User: A phenylalanine on one of the target's helices faces the framework of a nanobody, with strands and loops making up the rest of the site. The target is a TF-B3 domain-containing protein from Solanum, possibly just one domain of it.

Target sequence: MTTHSAHVQGHQMIKKTVTQFERSTKLLVLPFAIALEYVFRHLMKEMVQLVEKGNILCVQLWDVTDDNNHKNYENTYVVKMEPCEDYAIYCDDLFENCELSYGDEIEIYWDSNTNNFKFKLIN

Starting nanobody: QVQLQESGGGSVQAGGSLKLSCAASGRTFHIRNIGWFRQAPGQDREFVATISDGGKADYADSVKGRFTISRDNAKNTGYLQMNSLKPEDTAVYYCAAIQMNIGDDSYFFMYWGQGTQVTVSS

This is the structural model for those sequences.
Amino acid sequence: MTTHSAHVQGHQMIKKTVTQFERSTKLLVLPFAIALEYVFRHLMKEMVQLVEKGNILCVQLWDVTDDNNHKNYENTYVVKMEPCEDYAIYCDDLFENCELSYGDEIEIYWDSNTNNFKFKLIN
Amino acid sequence: QVQLQESGGGSVQAGGSLKLSCAASGRTFHIRNIGWFRQAPGQDREFVATISDGGKADYADSVKGRFTISRDNAKNTGYLQMNSLKPEDTAVYYCAAIQMNIGDDSYFFMYWGQGTQVTVSS
């Protein structure tokens, strides 16, 4: 698993390379420190508490890779990966629609203005 | 709520074969993925293979062509056939499973077995 983070354009951005595990399970893994710093700090307390207890948090994700064709994924889920302290984003349709593969580079961030994830395939 | 039990580990010489099994027991509804990871001494746990409930298998590059993952959904059991074993395959092999349901009672759990030792001698 390879995850890098950067602060760009006033958003805390997660940069990562898709691993074989992530492709095969359609889970985008967020290491604990990354989830805490780049996602949970920007969420309402109730949302964080829900996912920390092992419940699924349903959110939206917008694929903004193509500036002229943003796509909304209303059934995107944040999950806790027990027994480890890591989390993941599950968005089944994203992998198919983007033809997301092992080794692809992506950027993800939580947009507090719109209360959803933003996703970009970098390639 | 789900327990995973690995079996089939042991010692073999290079070029040999072993078949690992991972039996899931308990409340085994919606086991979406069964997979294998391994950990050699002094190294991080690394992905080996996974198979979906629909039978789609994926492998780490280091084992492609030598390892085959399969599952029997009726028995909630996954298998890893390991052929052409190399000393570099020596590790504790861990079964993992993803249990996921999206609906009125949505949940996600990831389970790990206790591990089984595989030792490949020169």
């Amino acid at each position: 698993m390879t995850t890098h983070s950067a602060h760009v354009q006033g958003h805390q951005m997660i940069k990562k390379t898709v691993t074989q595990f992530e492709r095969s399970t359609k889970l985008l893994v967020l290491p604990f420190a990354i989830a805490l710093e780049y996602v949970f700090r920007h969420l309402m307390k109730e949302m964080v508490q829900l996912v920390e207890k092992g419940n699924i948090l349903c959110v939206q994700l917008w694929d903004v890779t193509d500036d002229n064709n943003h796509k909304n994924y209303e059934n995107t889920y944040v999950v806790k990966m027990e027994p480890c302290e890591d989390y993941a984003i599950y968005c089944d349709d994203l992998f198919e629609n983007c033809e997301l593969s092992y080794g692809d580079e992506i950027e993800i961030y939580w947009d507090s203005n719109t209360n959803n994830f933003k996703f970009k395939l970098i390639n | 709520q789900v327990q995973l039990q690995e079996s089939g580990g042991g010692s073999v010489q290079a070029g040999g074969s072993l078949k690992l099994s991972c039996a899931a027991s308990g409340r085994t509804f919606h086991i979406r993925n069964i997979g294998w990871f391994r950990q050699a001494p002094g190294q991080d746990r690394e992905f080996v293979a996974t198979i979906s409930d629909g039978g789609k298998a994926d492998y780490a590059d280091s084992v492609k062509g030598r390892f085959t993952i399969s599952r029997d959904n009726a028995k909630n059991t996954g298998y890893l056939q390991m052929n052409s074993l190399k000393p570099e395959d020596t590790a504790v092999y861990y079964c993992a499973a993803i249990q996921m349901n999206i609906g009125d009672d949505s949940y996600f759990f990831m389970y790990w077995g206790q591990g089984t030792q595989v030792t490949v001698s020169s």

How should I read the answers about its mutations?

Reply: Every structure, and every verdict on whether binding rises, falls or holds, is computed rather than measured. Each step is compared with the current lead, the best design so far. Numbering is sequential along each chain, not by an antibody scheme.

User: In the binder's CDR3, Ser106 rests against target Ile56, and Met110 against target Phe21. What does Ser106→Gly + Met110→Phe do to the strength of the complex?

Reply: It strengthens the predicted complex greatly, and this becomes the current lead. Phe110 reaches target Met81 as well as Phe21. Gly106 forms a backbone-to-backbone hydrogen bond with Ile56, and binder Phe108 forms another with target Gly54. Glycine may let the loop lie closer while the ring fills a nonpolar patch, but this step cannot divide the credit.

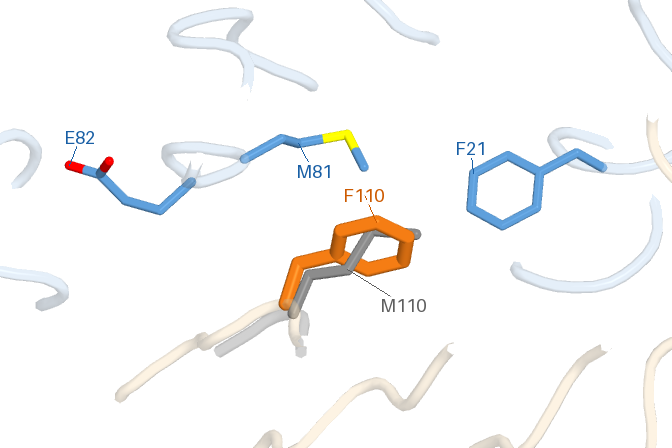
Met110→Phe beside target Phe21, Met81 and Glu82, with the old side chain gray, the new one orange and target residues blue. Only one of the repeated predictions is pictured each time, with dashes for its possible hydrogen bonds; the text follows the consensus of the predictions, so the two can differ.

User: Binder Asn33, in CDR1, grazes target Ser24 and Thr25, while Phe110 lies against target Phe21 and Met81. What's the binding verdict on Asn33→Gly + Phe110→Lys?

Reply: Very unfavorable: predicted binding is far weaker, with no reliable placement on the target. A charge among nonpolar side chains is a plausible cause, though losing Asn33 may contribute.

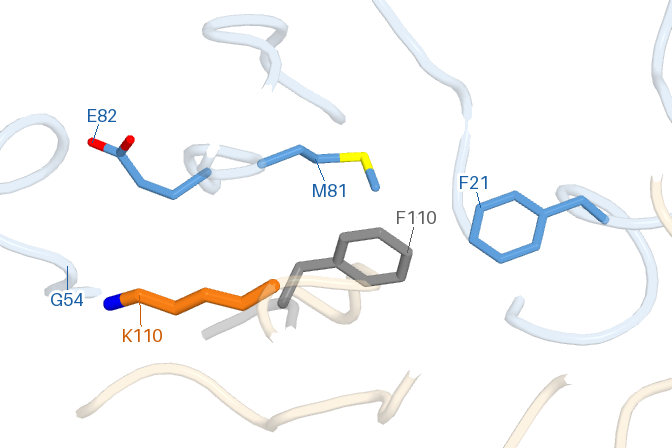
Phe110→Lys, laid onto the earlier design's pose, near target Phe21, Gly54, Met81 and Glu82.

User: Is binding enhanced by Phe110→His alone, at that same contact with target Phe21 and Met81?

Reply: No, it is predicted to be greatly diminished, and the binding mode becomes uncertain. Histidine is aromatic but smaller and more polar, so a ring alone is apparently not enough here.

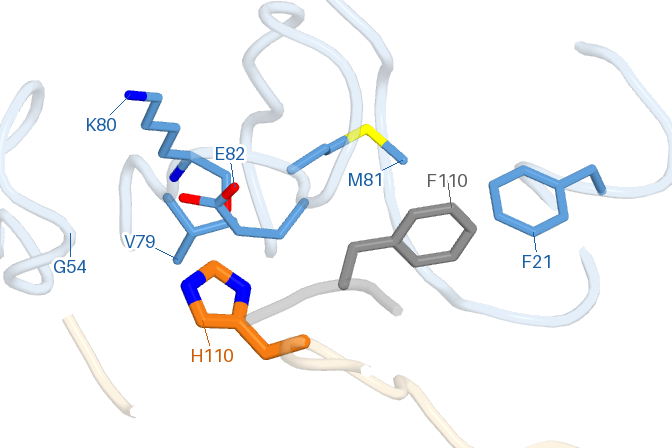
Phe110→His near target Phe21, Gly54, Val79, Lys80, Met81 and Glu82.

User: Binder Tyr107 only brushes the target loop of Gly54, Asn55 and Ile56. What does Tyr107→Gln do to the complex?

Reply: It weakens it sharply in the prediction, leaving no dependable arrangement. Such light contacts don't explain the loss; perhaps the tyrosine helps shape CDR3.

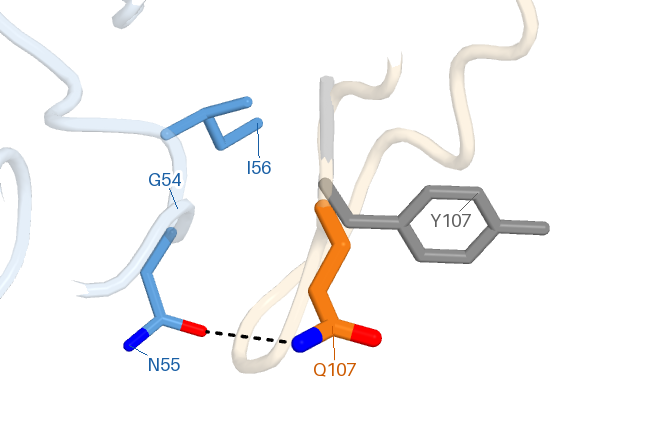
Tyr107→Gln beside target Gly54, Asn55 and Ile56.

User: Binder Gly103 skims target Ile56, and Gly106 hydrogen-bonds to that residue's backbone. What's the verdict on Gly103→Asp + Gly106→Ser?

Reply: Strongly unfavorable: modelled binding is much weaker, and the nanobody cannot be placed with confidence. Either new side chain could crowd the loop or restrict its backbone.

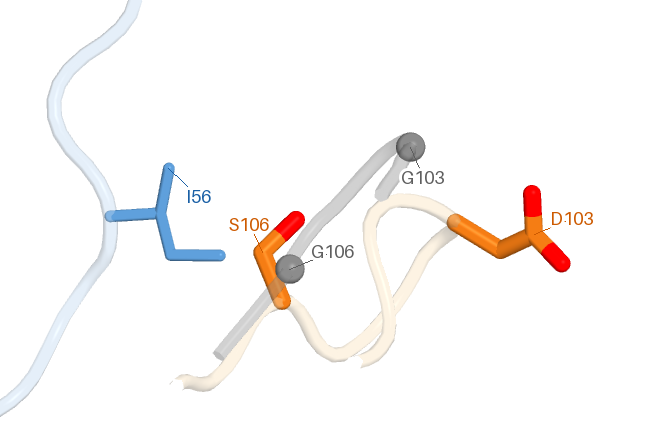
Gly103→Asp + Gly106→Ser near target Ile56.

User: In CDR2, binder Tyr59 hydrogen-bonds through its backbone to target Gln20. Is binding enhanced by Tyr59→Glu?

Reply: Yes, predicted binding is enhanced, and this is now the current lead. Glu59 makes the same backbone bond, so the contacts don't account for the gain.

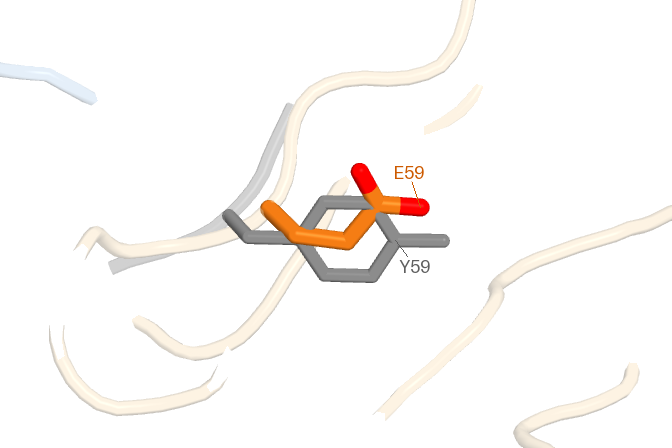
Tyr59→Glu, with no target residue close enough to be drawn.

User: Next door, binder Asp58 sits against target Ser24 and hydrogen-bonds to it. What does Asp58→Gly do?

Reply: It weakens the computed complex. Gly58 hardly reaches Ser24, and binder Glu59 loses its bond to target Gln20, although binder Asp61 gains one there. The aspartate probably helps hold CDR2 against the helix.

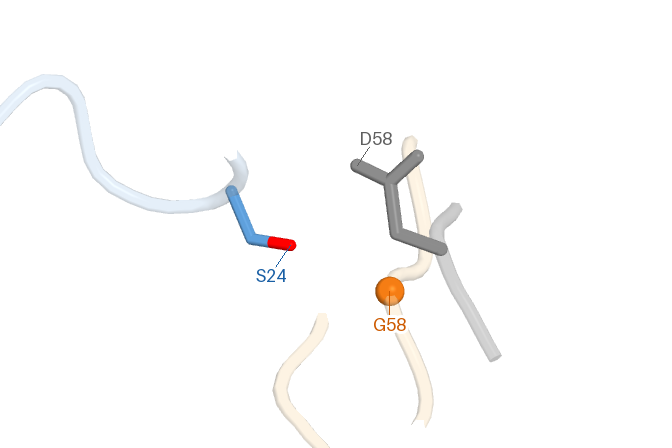
Asp58→Gly beside target Ser24.

User: Binder Arg32, in CDR1, hydrogen-bonds to target Tyr90. What's the verdict on Arg32→Gly?

Reply: Unfavorable, with a large predicted loss. Gly32 has no lasting contact with the target. Binder Asn33 settles against target Thr25, but CDR3 loses contacts with target Gly54, Asn55 and Ile56. The long arginine seems to steady the interface beyond its own hydrogen bond.

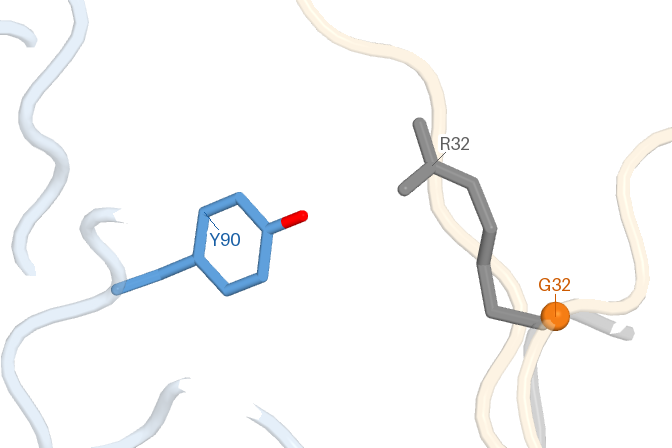
Arg32→Gly near target Tyr90.

User: Binder Phe108 nestles among target Leu27, Val79, Lys80 and Met81, its backbone bonded to Gly54. Is binding enhanced by Phe108→His?

Reply: No, it is expected to fall steeply, and no trustworthy pose emerges. This largely hydrophobic pocket probably offers little to compensate for burying histidine's polar nitrogens.

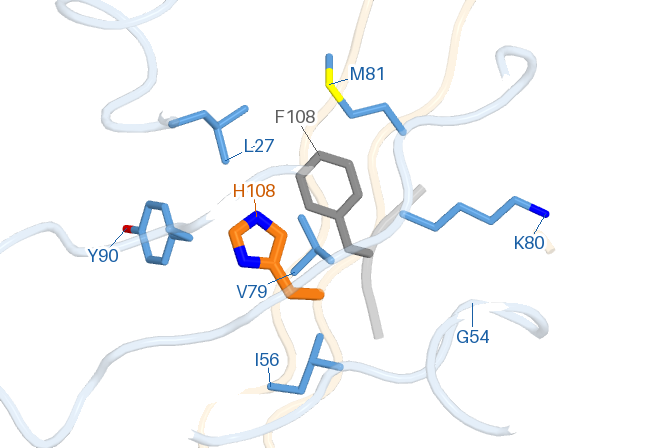
Phe108→His among target Leu27, Gly54, Ile56, Val79, Lys80, Met81 and Tyr90.

User: Back to binder Gly103, which lightly touches target Ile56. What does Gly103→Pro do to the complex?

Reply: It weakens predicted binding. Pro103 just grazes target Tyr77, and binder Gly106 loses its backbone bonds to target Asn55 and Ile56. Binder Arg32 also switches from target Tyr90 to the backbone of Thr25. Proline's rigidity likely pulls the loop out of position.

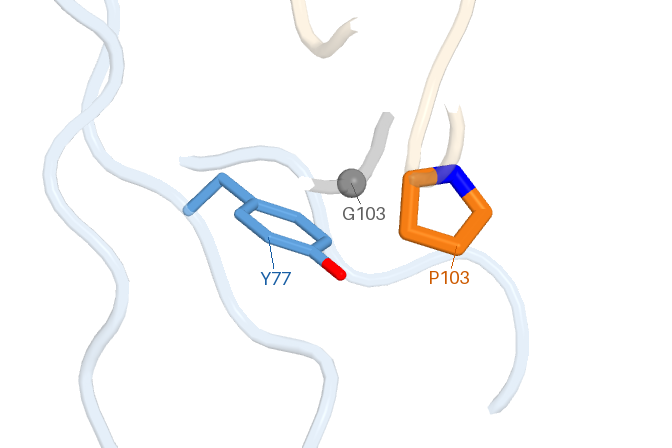
Gly103→Pro beside target Tyr77.

User: Binder Phe29, in CDR1, has no persistent target contact, while Phe109, in CDR3, leans on target Gly54. What's the verdict on Phe29→Glu + Phe109→His?

Reply: Favorable: modelled binding is stronger, and both mutations join the current lead. Glu29 stays clear of the target, His109 only brushes target Gly54 and Glu82, and binder Ile102 loses touch with target Tyr90. These contacts don't explain the improvement, and either mutation could be responsible.

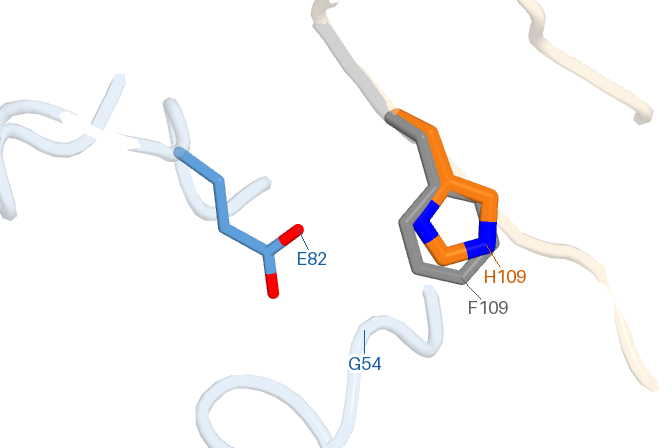
Phe109→His near target Gly54 and Glu82.

User: Binder Glu59 has its backbone bond to target Gln20, and Asp105 skims target Asn55. Is binding enhanced by Glu59→Arg + Asp105→Tyr?

Reply: No, it is diminished in the prediction. Arg59 retains only a faint contact with Gln20, and Tyr105 makes no consistent one with the target. The lost bond may matter, as may removing negative charge at either position.

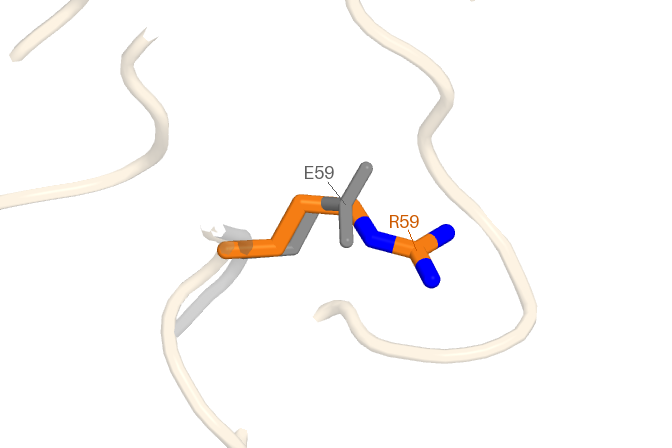
Glu59→Arg, with no target residue near enough to show.

User: Binder Ile102 lies against target Ile56 and Tyr77, and Phe108 occupies the pocket of target Leu27, Val79, Lys80 and Met81. What does Ile102→Val + Phe108→Tyr do?

Reply: It weakens the modelled complex greatly. Val102 keeps the same partners, while Tyr108 keeps Val79, Lys80 and the backbone bond to Gly54 but loses Leu27 and Met81. Farther off, the bonds from binder Glu59 to target Gln20 and binder Asp61 to target Tyr102 disappear. A hydroxyl ill suited to the pocket would fit the histidine result, though valine may share the blame.

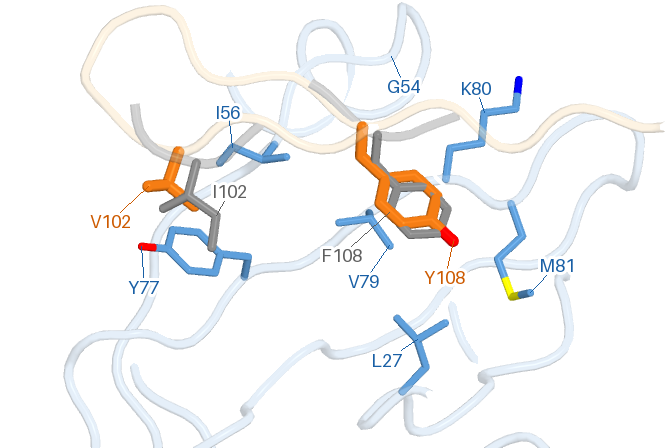
Ile102→Val + Phe108→Tyr among target Leu27, Gly54, Ile56, Tyr77, Val79, Lys80 and Met81.

User: Binder Glu59 bonds to target Gln20, and Phe110 now touches target Phe21, Met81 and Glu82. What's the verdict on Glu59→Tyr + Phe110→Met, which restores the starting residues?

Reply: Very unfavorable: predicted binding is far weaker. Tyr59 keeps the backbone bond, but Met110 reaches only Phe21, and a new hydrogen bond from binder His109 to target Glu82 does not compensate. Tyrosine has already fared worse at 59; methionine's poorer coverage of the patch probably adds to the loss.

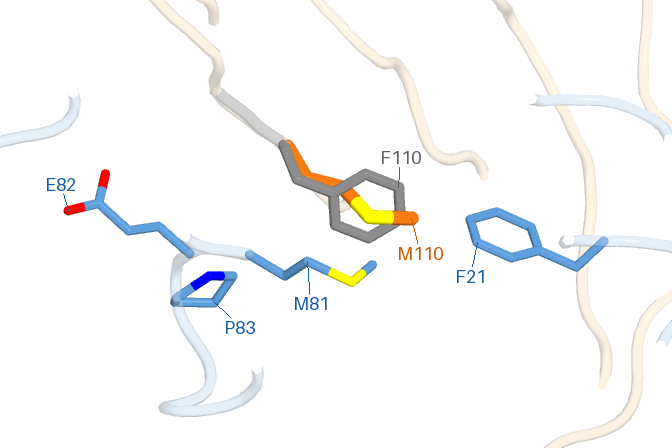
Phe110→Met near target Phe21, Met81, Glu82 and Pro83.

User: Binder Gly106 hydrogen-bonds through its backbone to target Asn55 and Ile56. Is binding enhanced by Gly106→Trp?

Reply: No, computed binding is greatly diminished. Trp106 presses against target Ile56, Cys58 and Tyr77, but its backbone bonds are gone. Binder Phe108 loses its bond to target Gly54 and takes up contact with Ile56, which binder Ile102 leaves. The side chain apparently adds surface at the cost of close backbone pairing.

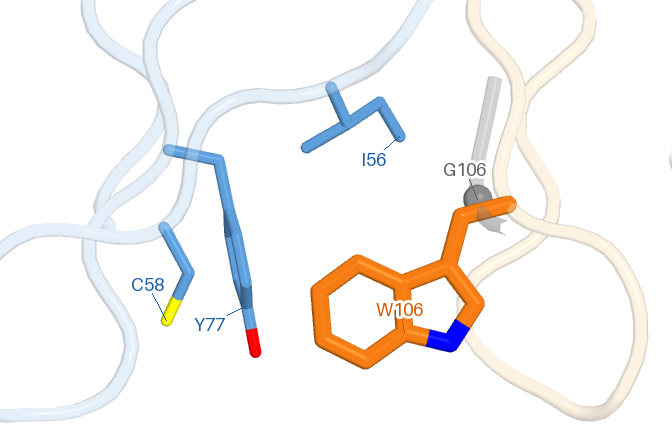
Gly106→Trp beside target Ile56, Cys58 and Tyr77.

User: Binder Met100 rests on target Tyr77 and Tyr90, and Tyr107 brushes target Gly54, Asn55 and Ile56. What does Met100→Leu + Tyr107→Arg do to the complex?

Reply: It weakens it severely in the prediction. Arg107 meets Gly54 and hydrogen-bonds to target Asn55 and the Lys53 backbone. Leu100 keeps Tyr90 but trades Tyr77 for Ile56, and binder Arg32 loses its bond to Tyr90. Branched leucine may disturb that corner, or the loop may need Tyr107, as the glutamine result suggests.

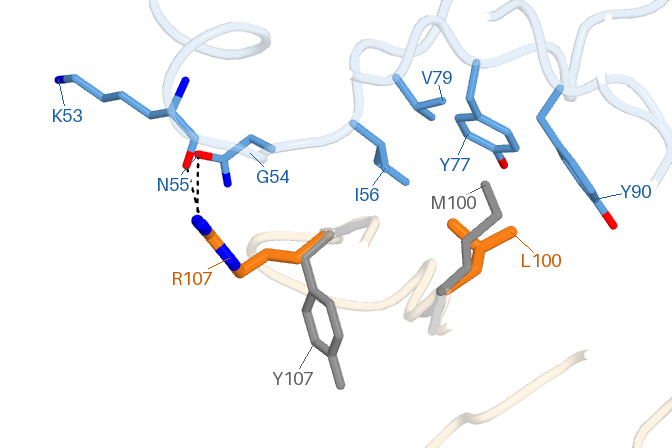
Met100→Leu + Tyr107→Arg among target Lys53, Gly54, Asn55, Ile56, Tyr77, Val79 and Tyr90.

User: Binder Asp58 touches and hydrogen-bonds to target Ser24, and Gly106 bonds to target Asn55 and Ile56. What's the verdict on Asp58→Leu + Gly106→Asn?

Reply: Strongly unfavorable, with much weaker binding expected. Leu58 and Asn106 still touch Ser24 and Ile56 respectively, but without the hydrogen bonds. Binder Glu59 loses its bond to target Gln20, and binder Phe108 gives up its bond to target Gly54 while gaining contact with Ile56. Both patterns echo earlier single mutations, so each change probably costs something.

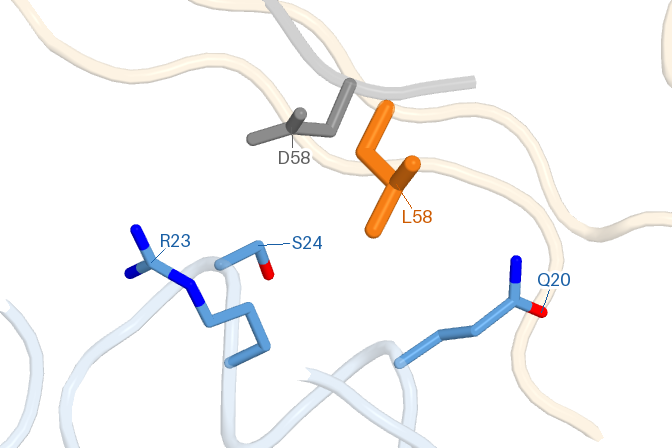
Asp58→Leu near target Gln20, Arg23 and Ser24.

User: Which design comes out best overall?

Reply: The one carrying Phe29→Glu + Tyr59→Glu + Ser106→Gly + Phe109→His + Met110→Phe. It is predicted to bind far better than the start, with a confidently modelled interface.

Final nanobody: QVQLQESGGGSVQAGGSLKLSCAASGRTEHIRNIGWFRQAPGQDREFVATISDGGKADEADSVKGRFTISRDNAKNTGYLQMNSLKPEDTAVYYCAAIQMNIGDDGYFHFYWGQGTQVTVSS

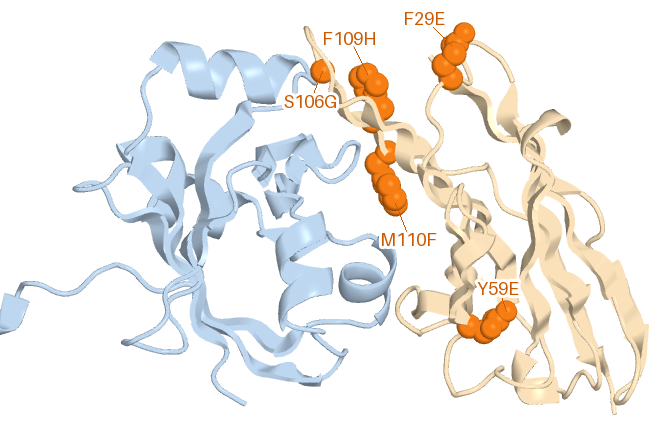
The whole final complex, with the target pale blue, the binder pale orange and side chains that differ from the start as orange spheres.

User: So what does this target want from a binder?

Reply: The predictions favor phenylalanine at binder 108, in the pocket of target Leu27, Val79, Lys80 and Met81, and at 110, against target Phe21 and Met81. They favor glycine at 106, where CDR3 pairs its backbone with the target's Gly54 to Ile56 loop, along with a flexible Gly103 and Tyr107 left in place.

Among the binder's polar residues, they favor Arg32 reaching target Tyr90, Asp58 bonding to target Ser24 and, for unclear reasons, glutamate at 59. Glu29 and His109 are supported only as a pair. Binder Met100 and Ile102 cover target Tyr77, Tyr90 and Ile56, but are never changed alone. Framework Phe37, Phe47 and Trp112 cover target Phe21 and Pro83, and remain untested.

The predictions argue against polar side chains at 108 or 110, a side chain at 106, proline at 103, and stripping the side chains from 32 or 58. Above all, they disfavor trading CDR3's backbone hydrogen bonds for extra bulk.